Target, the bacterial sulfur carrier protein ThiS: MKVVINGKSKEIPQDISVKALLEEMGLGRDGVAVAVNRKVVPKSKHLTTGIPDGATIEVIRAVGGG

Starting design, an 86-residue minibinder: SEEFLDLMKRLAKKLGATLTLYREDGIEEVEVVEEEEGSGALPFYLKVGGYNFLYDKSENKNYAGSSDSNPTYAEAISIMRRLINQ

Predicted starting complex, target first:
Amino acid sequence: MKVVINGKSKEIPQDISVKALLEEMGLGRDGVAVAVNRKVVPKSKHLTTGIPDGATIEVIRAVGGG
Amino acid sequence: SEEFLDLMKRLAKKLGATLTLYREDGIEEVEVVEEEEGSGALPFYLKVGGYNFLYDKSENKNYAGSSDSNPTYAEAISIMRRLINQ
């Protein structure tokens, strides 16, 4: 299925979880936040949250400070 | 951080945008012009000017990024202040 990740079109497997997508990108859950179709997916929901076909996904990195 | 979240709230208010609050037991869009006391510990999220800003109050973590860059904390603060002052 096709999705847009951080502004780039990409094909990913159907029924992939947010956690599985992060692993495919080589990212752990630490230091990243995820929004799917402009809705934040909390870390506790990464394993159980599926990605709909045609989704817009933002993977946002932690910044230091406070 | 409190500064990070304060800037997010000020920027959202200036632009008429809504901060999105997500509850852990569900996803809920809420206008966060002011924080209700005793509100949940869900992340605050704002997308504006091609940038994503997110503050996770439960972990006290700040997040920022765009399609083209991963700003530092100082850069993210500067970006929000500039957007507020436009």
């Amino acid at each position: 299925m096709k999705v847009v990740i951080n502004g780039k079109s990409k094909e990913i497997p159907q029924d992939i979880s947010v956690k599985a997508l992060l692993e495919e990108m080589g990212l752990g859950r630490d230091g990243v936040a995820v929004a799917v179709n402009r809705k934040v997916v909390p870390k506790s929901k990464h394993l159980t949250t599926g990605i709909p076909d045609g989704a817009t996904i933002e993977v946002i990195r932690a910044v230091g400070g406070g | 951080s409190e500064e990070f979240l304060d800037l997010m709230k000020r920027l959202a208010k200036k632009l008429g945008a809504t901060l999105t609050l997500y509850r852990e037991d569900g996803i809920e869009e809420v206008e966060v012009v002011e924080e209700e006391e005793g509100s949940g510990a869900l992340p605050f999220y704002l997308k504006v000017g091609g940038y994503n800003f997110l503050y996770d109050k439960s972990e006290n973590k700040n997040y920022a990024g765009s399609s083209d860059s991963n700003p530092t904390y100082a850069e993210a603060i500067s970006i929000m202040r500039r957007l507020i002052n436009q």

The site took in the target's strand residues Ala33, Ala35, Glu58 and Ile60, the stretch from Arg38 to Lys45, and the C-terminal tail. Binder Asn62 and Ala64 paired backbone to backbone with target Val63 and Arg61. Binder Tyr45, Leu54 and Tyr63 lay across the target's strands, Lys47 and Asn52 met target Glu58, Tyr22 and Pro43 faced the loop around target Val40, and Tyr73 rested against the tail. All binding outcomes were computed from predicted structures, and nothing was measured. A script chose each round's mutations and applied them to the best design so far, called the template.

Round 1 was Y22F+Y63M. When this pair was modeled, the complex was destabilized. Binder Tyr22 had hydrogen-bonded to the backbone of target Arg38, Lys39 and Val40, while binder Tyr63 had covered target Gly31 to Ala33 and Ile60 to Ala62. The variant could not be placed reliably, so its contacts were unknown. Losing the hydroxyl at 22, the ring at 63, or both could have been responsible. The starting design remained the template.

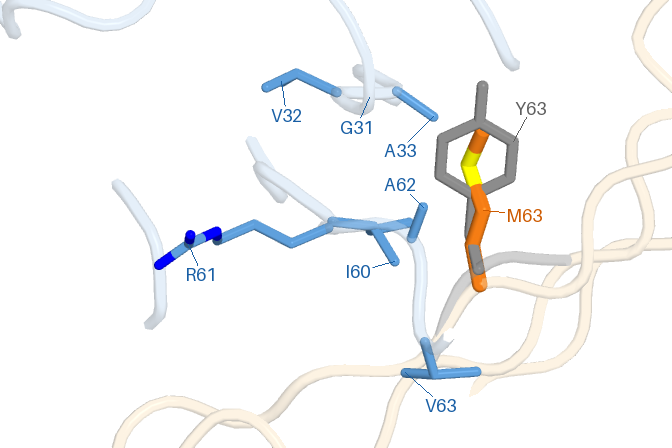
Y63M, with the old side chain in gray, the new one in orange, and target Gly31 to Ala33 and Ile60 to Val63 in blue. The close-ups each come from a single predicted structure, whose polar contacts are dashed; the text counts only contacts that most of the models share.

In round 2 the binder carried T20S+P43I, and its affinity was predicted to rise. In the binder's third strand, Pro43 had touched target Val40, and Ile43 reached target Pro42 as well. Ser20, in the first strand, grazed target Arg38, where threonine had made no lasting contact. Binder Tyr22 shifted from target Lys39 and Val40 toward Pro42. Isoleucine suits a strand better than proline and plausibly covered this nonpolar patch more fully, but neither mutation was tested alone. Both were carried forward.

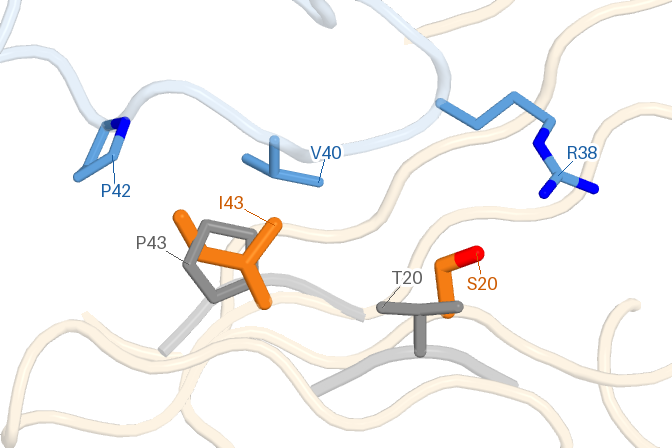
T20S+P43I with target Arg38, Val40 and Pro42.

Round 3 introduced L15K+P71L, and predicted binding strength seemed level with the template. Binder position 15, in the first helix, did not engage the target as leucine or lysine, and loop position 71 only brushed target Val63 before and after. Contacts shifted elsewhere without net benefit, and the pair was dropped.

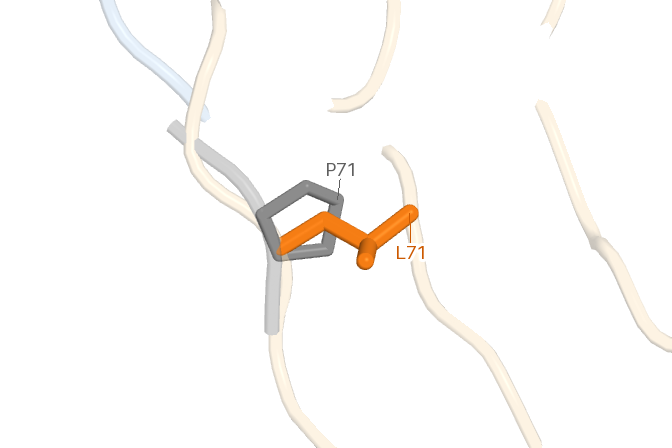
P71L, with no target residue near enough to be drawn.

Round 4 brought R23L+I27V, and computed binding stayed put. These binder positions, in the first and second strands, had no persistent target contact in either template or variant. That probably explained why removing a charge and trimming a side chain mattered so little. Neither was kept.

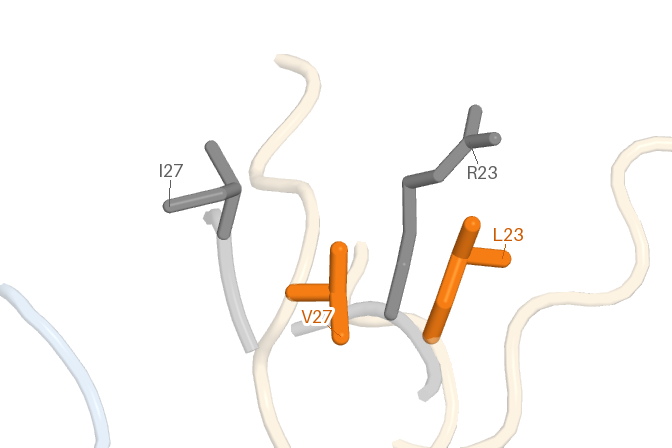
R23L+I27V, with no target residue within drawing range.

In round 5, with P71L alone, the modeled binder held the target just as firmly. Leucine, like proline, merely skimmed target Val63, so the larger nonpolar side chain apparently found nothing more to bury. The template kept Pro71.

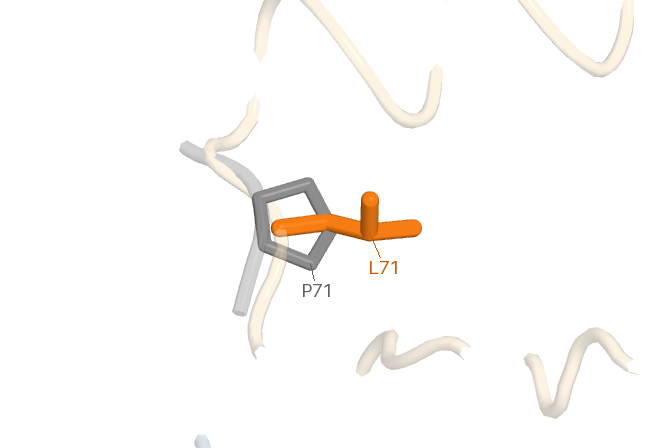
P71L in close-up, with no target residue close enough to appear.

Round 6 tested E2N, and in this variant the predicted interaction was strengthened. Neither glutamate nor asparagine, near the binder's N-terminus, made a stable contact with the target. The only interface change was that binder Leu54 came away from target Ile60, so the contacts did not explain the gain. E2N joined the template.

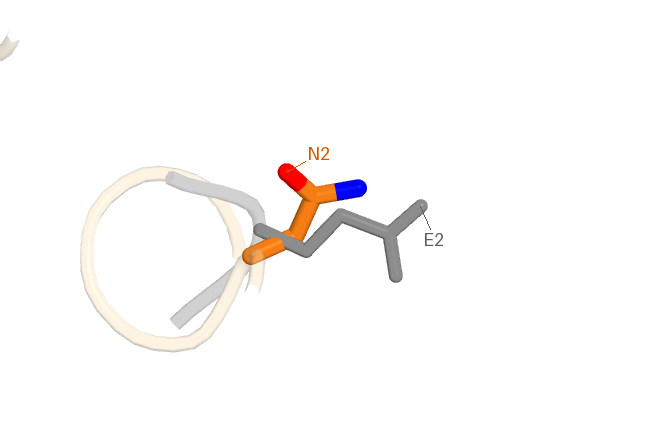
E2N, with no target residue near enough to be shown.

When Y45V was modeled in round 7, the complex was severely destabilized. From the binder's third strand, Tyr45 had spanned target Ala35, Arg38, Val40 and Ile60, whereas valine scarcely reached Val40. Binder Asn52 also lost its packing against target Glu58, as did binder Leu54 against target Ala33. Valine is nonpolar and comfortable in a strand, so the likely problem was its size: it could not fill the space the ring had occupied. Tyr45 stayed.

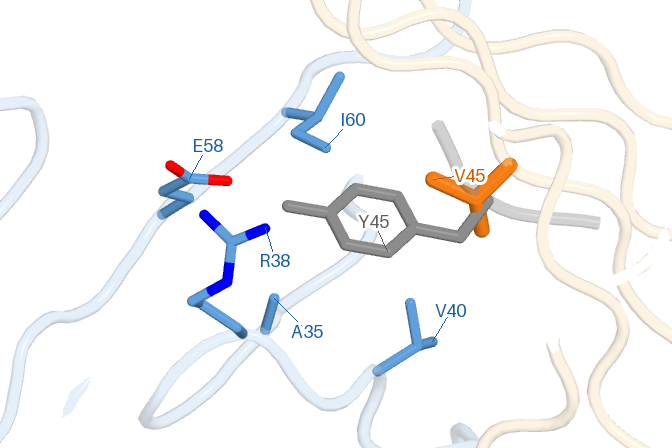
Y45V with target Ala35, Arg38, Val40, Glu58 and Ile60.

In round 8 the binder carried Y22E+D25G, and its affinity was predicted to hold steady. By now binder Tyr22 only grazed target Val40, and glutamate found no partner in its place. Loop position 25 was out of contact either way, and binder Tyr73 slipped off target Gly65. There seemed to be little to lose at either mutated position. The template was unchanged.

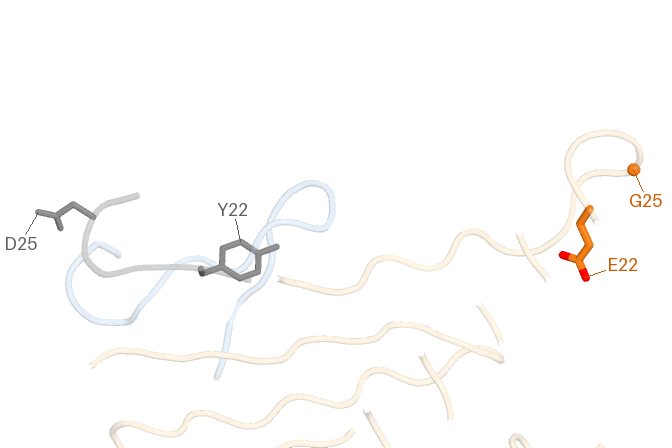
Y22E+D25G, with the old binder laid onto the new pose and no target residue close enough to draw.

Round 9 made E29D+A64V, whose computed binding strength appeared to match the template's. Binder Glu29 had leaned on target Lys39, and the shorter Asp29 formed a salt bridge with it. Binder Val64 kept alanine's backbone hydrogen bond to target Arg61 and added contact with target Val63. These additions may have been too exposed to water to count for much. Neither mutation was retained.

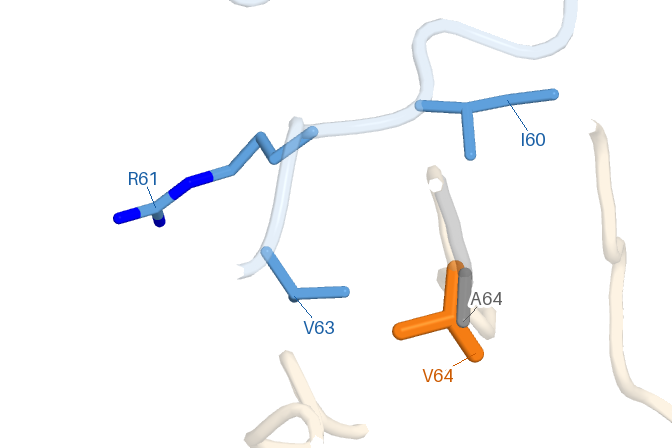
A64V with target Ile60, Arg61 and Val63.

With S67D in round 10, predicted binding stayed where it was. Ser67, in a binder loop, had lightly touched target Asn6 and Gly7. Aspartate settled against Asn6 but brought its negative charge close to target Glu58, so better packing and repulsion may have canceled. Serine was kept.

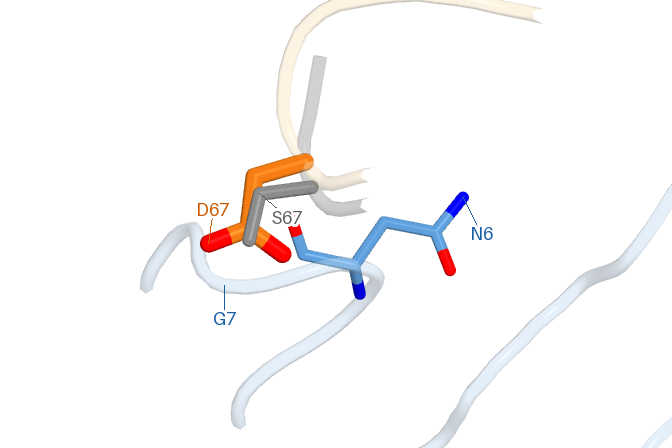
S67D with target Asn6 and Gly7.

With N70Y in round 11, the modeled binder held the target less firmly. The binder's loop residue Asn70 had hardly reached target Arg61. Tyrosine hydrogen-bonded to target Asn6 and the backbone of Val59 and lay against Ile60 and Arg61, while binder Leu54 regained target Ile60. These added contacts did not account for the decline, though fitting a bulky ring there might have strained the loop or stripped water from polar groups. The mutation was discarded.

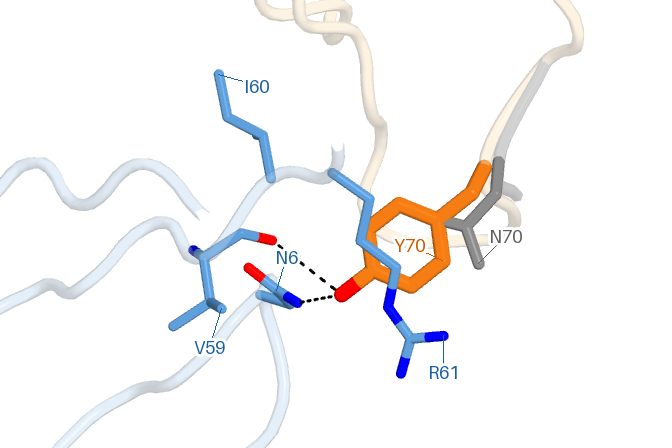
N70Y with target Asn6, Val59, Ile60 and Arg61.

In the round 12 variant, Y22F+I43V, the computed interaction was preserved. Binder Phe22 rested on target Lys39 and Val40, where tyrosine had only brushed Val40. Binder Val43 kept target Val40 but lost isoleucine's reach to Pro42. A gain at one position may have offset a loss at the other, or both may have been minor. The pair was not adopted.

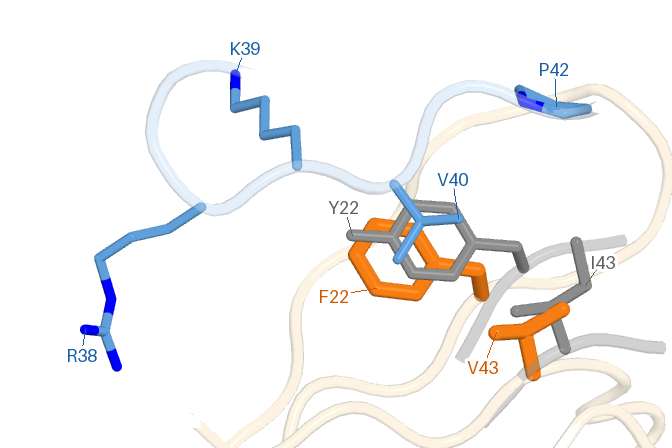
Y22F+I43V with target Arg38, Lys39, Val40 and Pro42.

When N62S was modeled in round 13, the stability of the complex was unaffected. Binder position 62, in the fifth strand, bonded to target Val63 through main-chain atoms, which serine supplied as readily as asparagine. That probably explained the tolerance, even though binder Tyr73 lost touch with target Gly65. Asn62 remained.

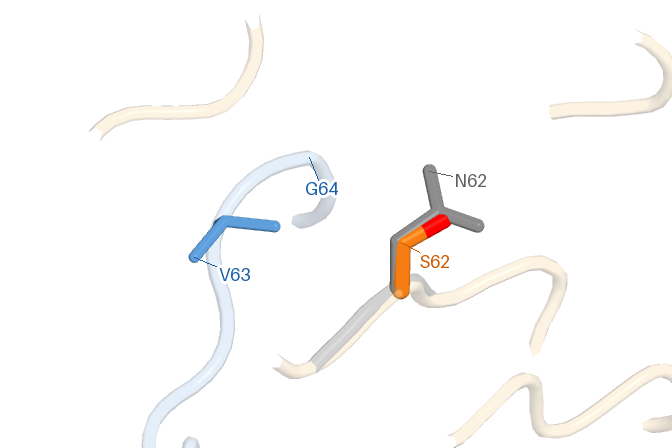
N62S with target Val63 and Gly64.

Round 14 gave the binder Y73I, and its expected affinity held steady. From the binder's second helix, Tyr73 had lain against target Val63 and Gly65, and isoleucine met Val63 and Gly64. An aliphatic side chain seemed to serve this glycine-rich tail as well as a ring did. The template stood.

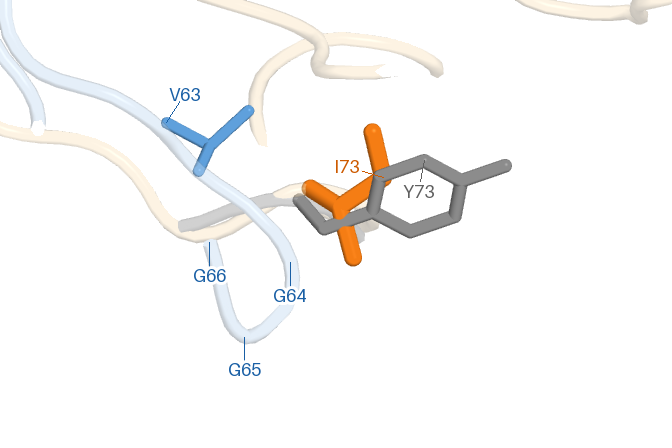
Y73I with target Val63, Gly64, Gly65 and Gly66.

Round 15 tried Y45D, and predicted binding strength came out lower than for the template. Aspartate retained contact with target Val40 but gave up tyrosine's contacts with Ala35, Arg38 and Ile60. Binder Asn52 lost both its hydrogen bond and its packing with target Glu58. No salt bridge to target Arg38 appeared in compensation. Together with Y45V, this suggested that a short side chain, charged or nonpolar, could not replace the broad ring. The mutation was dropped.

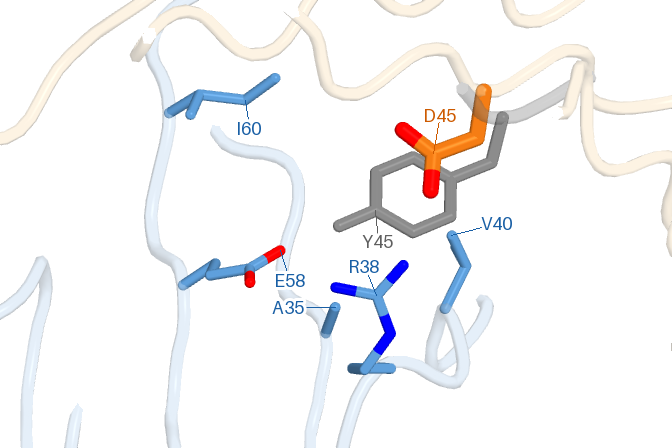
Y45D with target Ala35, Arg38, Val40, Glu58 and Ile60.

With Y73M in round 16, computed binding stayed put. Binder Met73 kept tyrosine's contact with target Val63 and let go of Gly65, which implied that the glycine contact contributed little. It was not carried forward.

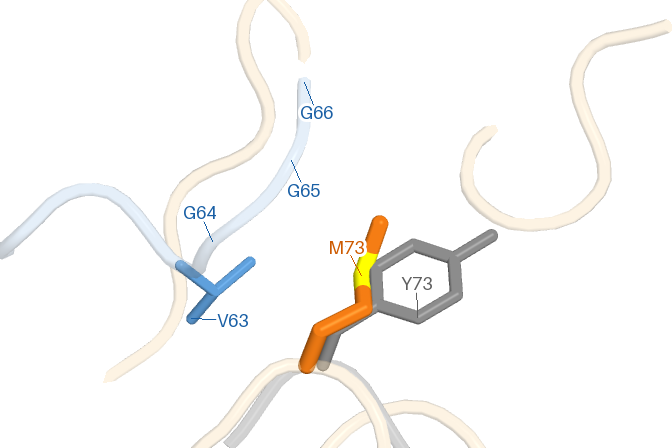
Y73M with the target tail from Val63 to Gly66.

With Y73K in round 17, the binder was predicted to hold the target just as firmly. Lysine likewise touched only target Val63, presumably through the nonpolar part of its chain. Every residue tried at binder position 73 had reached that valine, which may have been all the position required. Tyrosine stayed in the template.

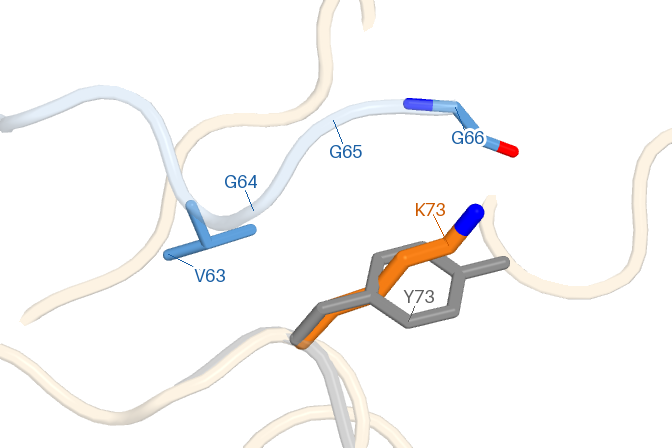
Y73K with target residues Val63 through Gly66.

Round 18 took Y22F alone, and the modeled interaction was preserved. Binder Tyr22 had only a glancing contact with target Val40, and phenylalanine made no consistent contact. The hydroxyl thus seemed dispensable in this template, which was left as it was. This pointed toward Y63M as the cause of the round 1 loss, though only tentatively, because Tyr22 had still been hydrogen-bonded to the target in the starting design.

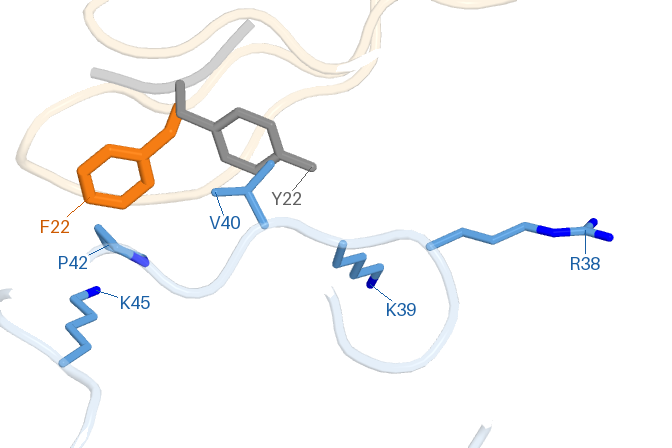
Y22F with target Arg38, Lys39, Val40, Pro42 and Lys45.

When K61R was modeled in round 19, the complex was stabilized. In the binder's fifth strand, Lys61 had just brushed target Gly31, whereas arginine formed a salt bridge with target Asp30. The charge was the same, so the gain plausibly came from arginine's longer reach and its forked guanidinium group, which pairs well with a carboxylate. Other shifts may have contributed: binder Ser20 gained a hydrogen bond to the backbone of target Arg38, and binder Val30 settled against target Arg38 and Lys39, although binder Leu54 left target Val40. K61R was kept.

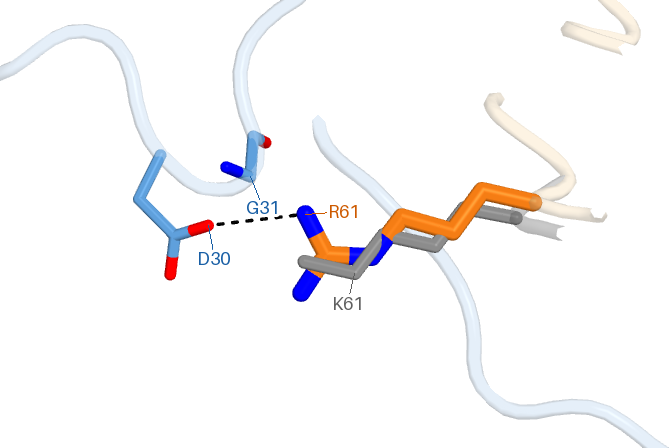
K61R with target Asp30 and Gly31.

The best design overall carried E2N+T20S+P43I+K61R. It was predicted to bind far better than the starting design, and its interface was modeled with confidence.

Final sequence: SNEFLDLMKRLAKKLGATLSLYREDGIEEVEVVEEEEGSGALIFYLKVGGYNFLYDKSENRNYAGSSDSNPTYAEAISIMRRLINQ

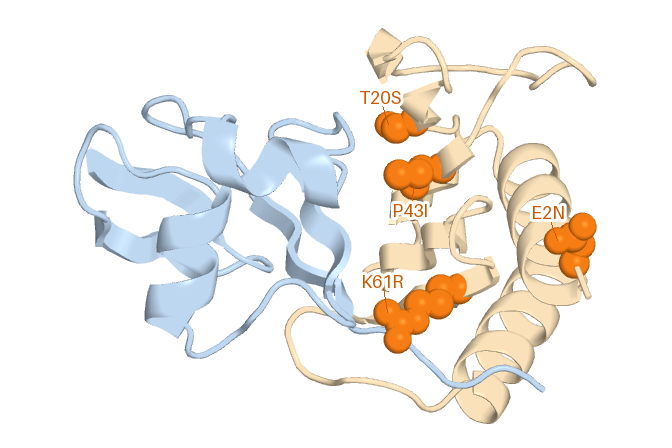
The whole final complex, with the target in pale blue, the binder in pale orange and the side chains that differ from the start as orange spheres.

The predictions favored, most clearly, a large aromatic side chain at binder position 45, covering target Ala35, Arg38, Val40 and Ile60. Binder Tyr63 probably played a similar part over target Gly31 to Ala33 and Ile60 to Ala62, though it was never mutated alone. Binder Leu54 and Ile43 extended this nonpolar surface. Isoleucine at 43, facing target Val40 and Pro42, was favored in combination with serine at 20.

Around that core, the favored design paired the backbone of binder positions 62 and 64 with target Val63 and Arg61, and tolerated the side-chain changes tried there. Arginine was preferred to lysine at binder position 61, opposite target Asp30. Binder Lys47 and Asn52 met target Glu58, and binder Glu59 met target Lys43, although no round tested those pairings. Asparagine at binder position 2 was favored for no visible reason, while position 73 and, in the later templates, position 22 accepted varied chemistry.

The predictions argued against short side chains at binder position 45, tyrosine at 70, and the combination Y22F+Y63M. They gave no reward for an acid at 67, near target Glu58, and did not reliably reward extra contacts at the rim. They favored keeping the aromatic core and backbone pairing intact, with complementary charges long enough to reach their partners.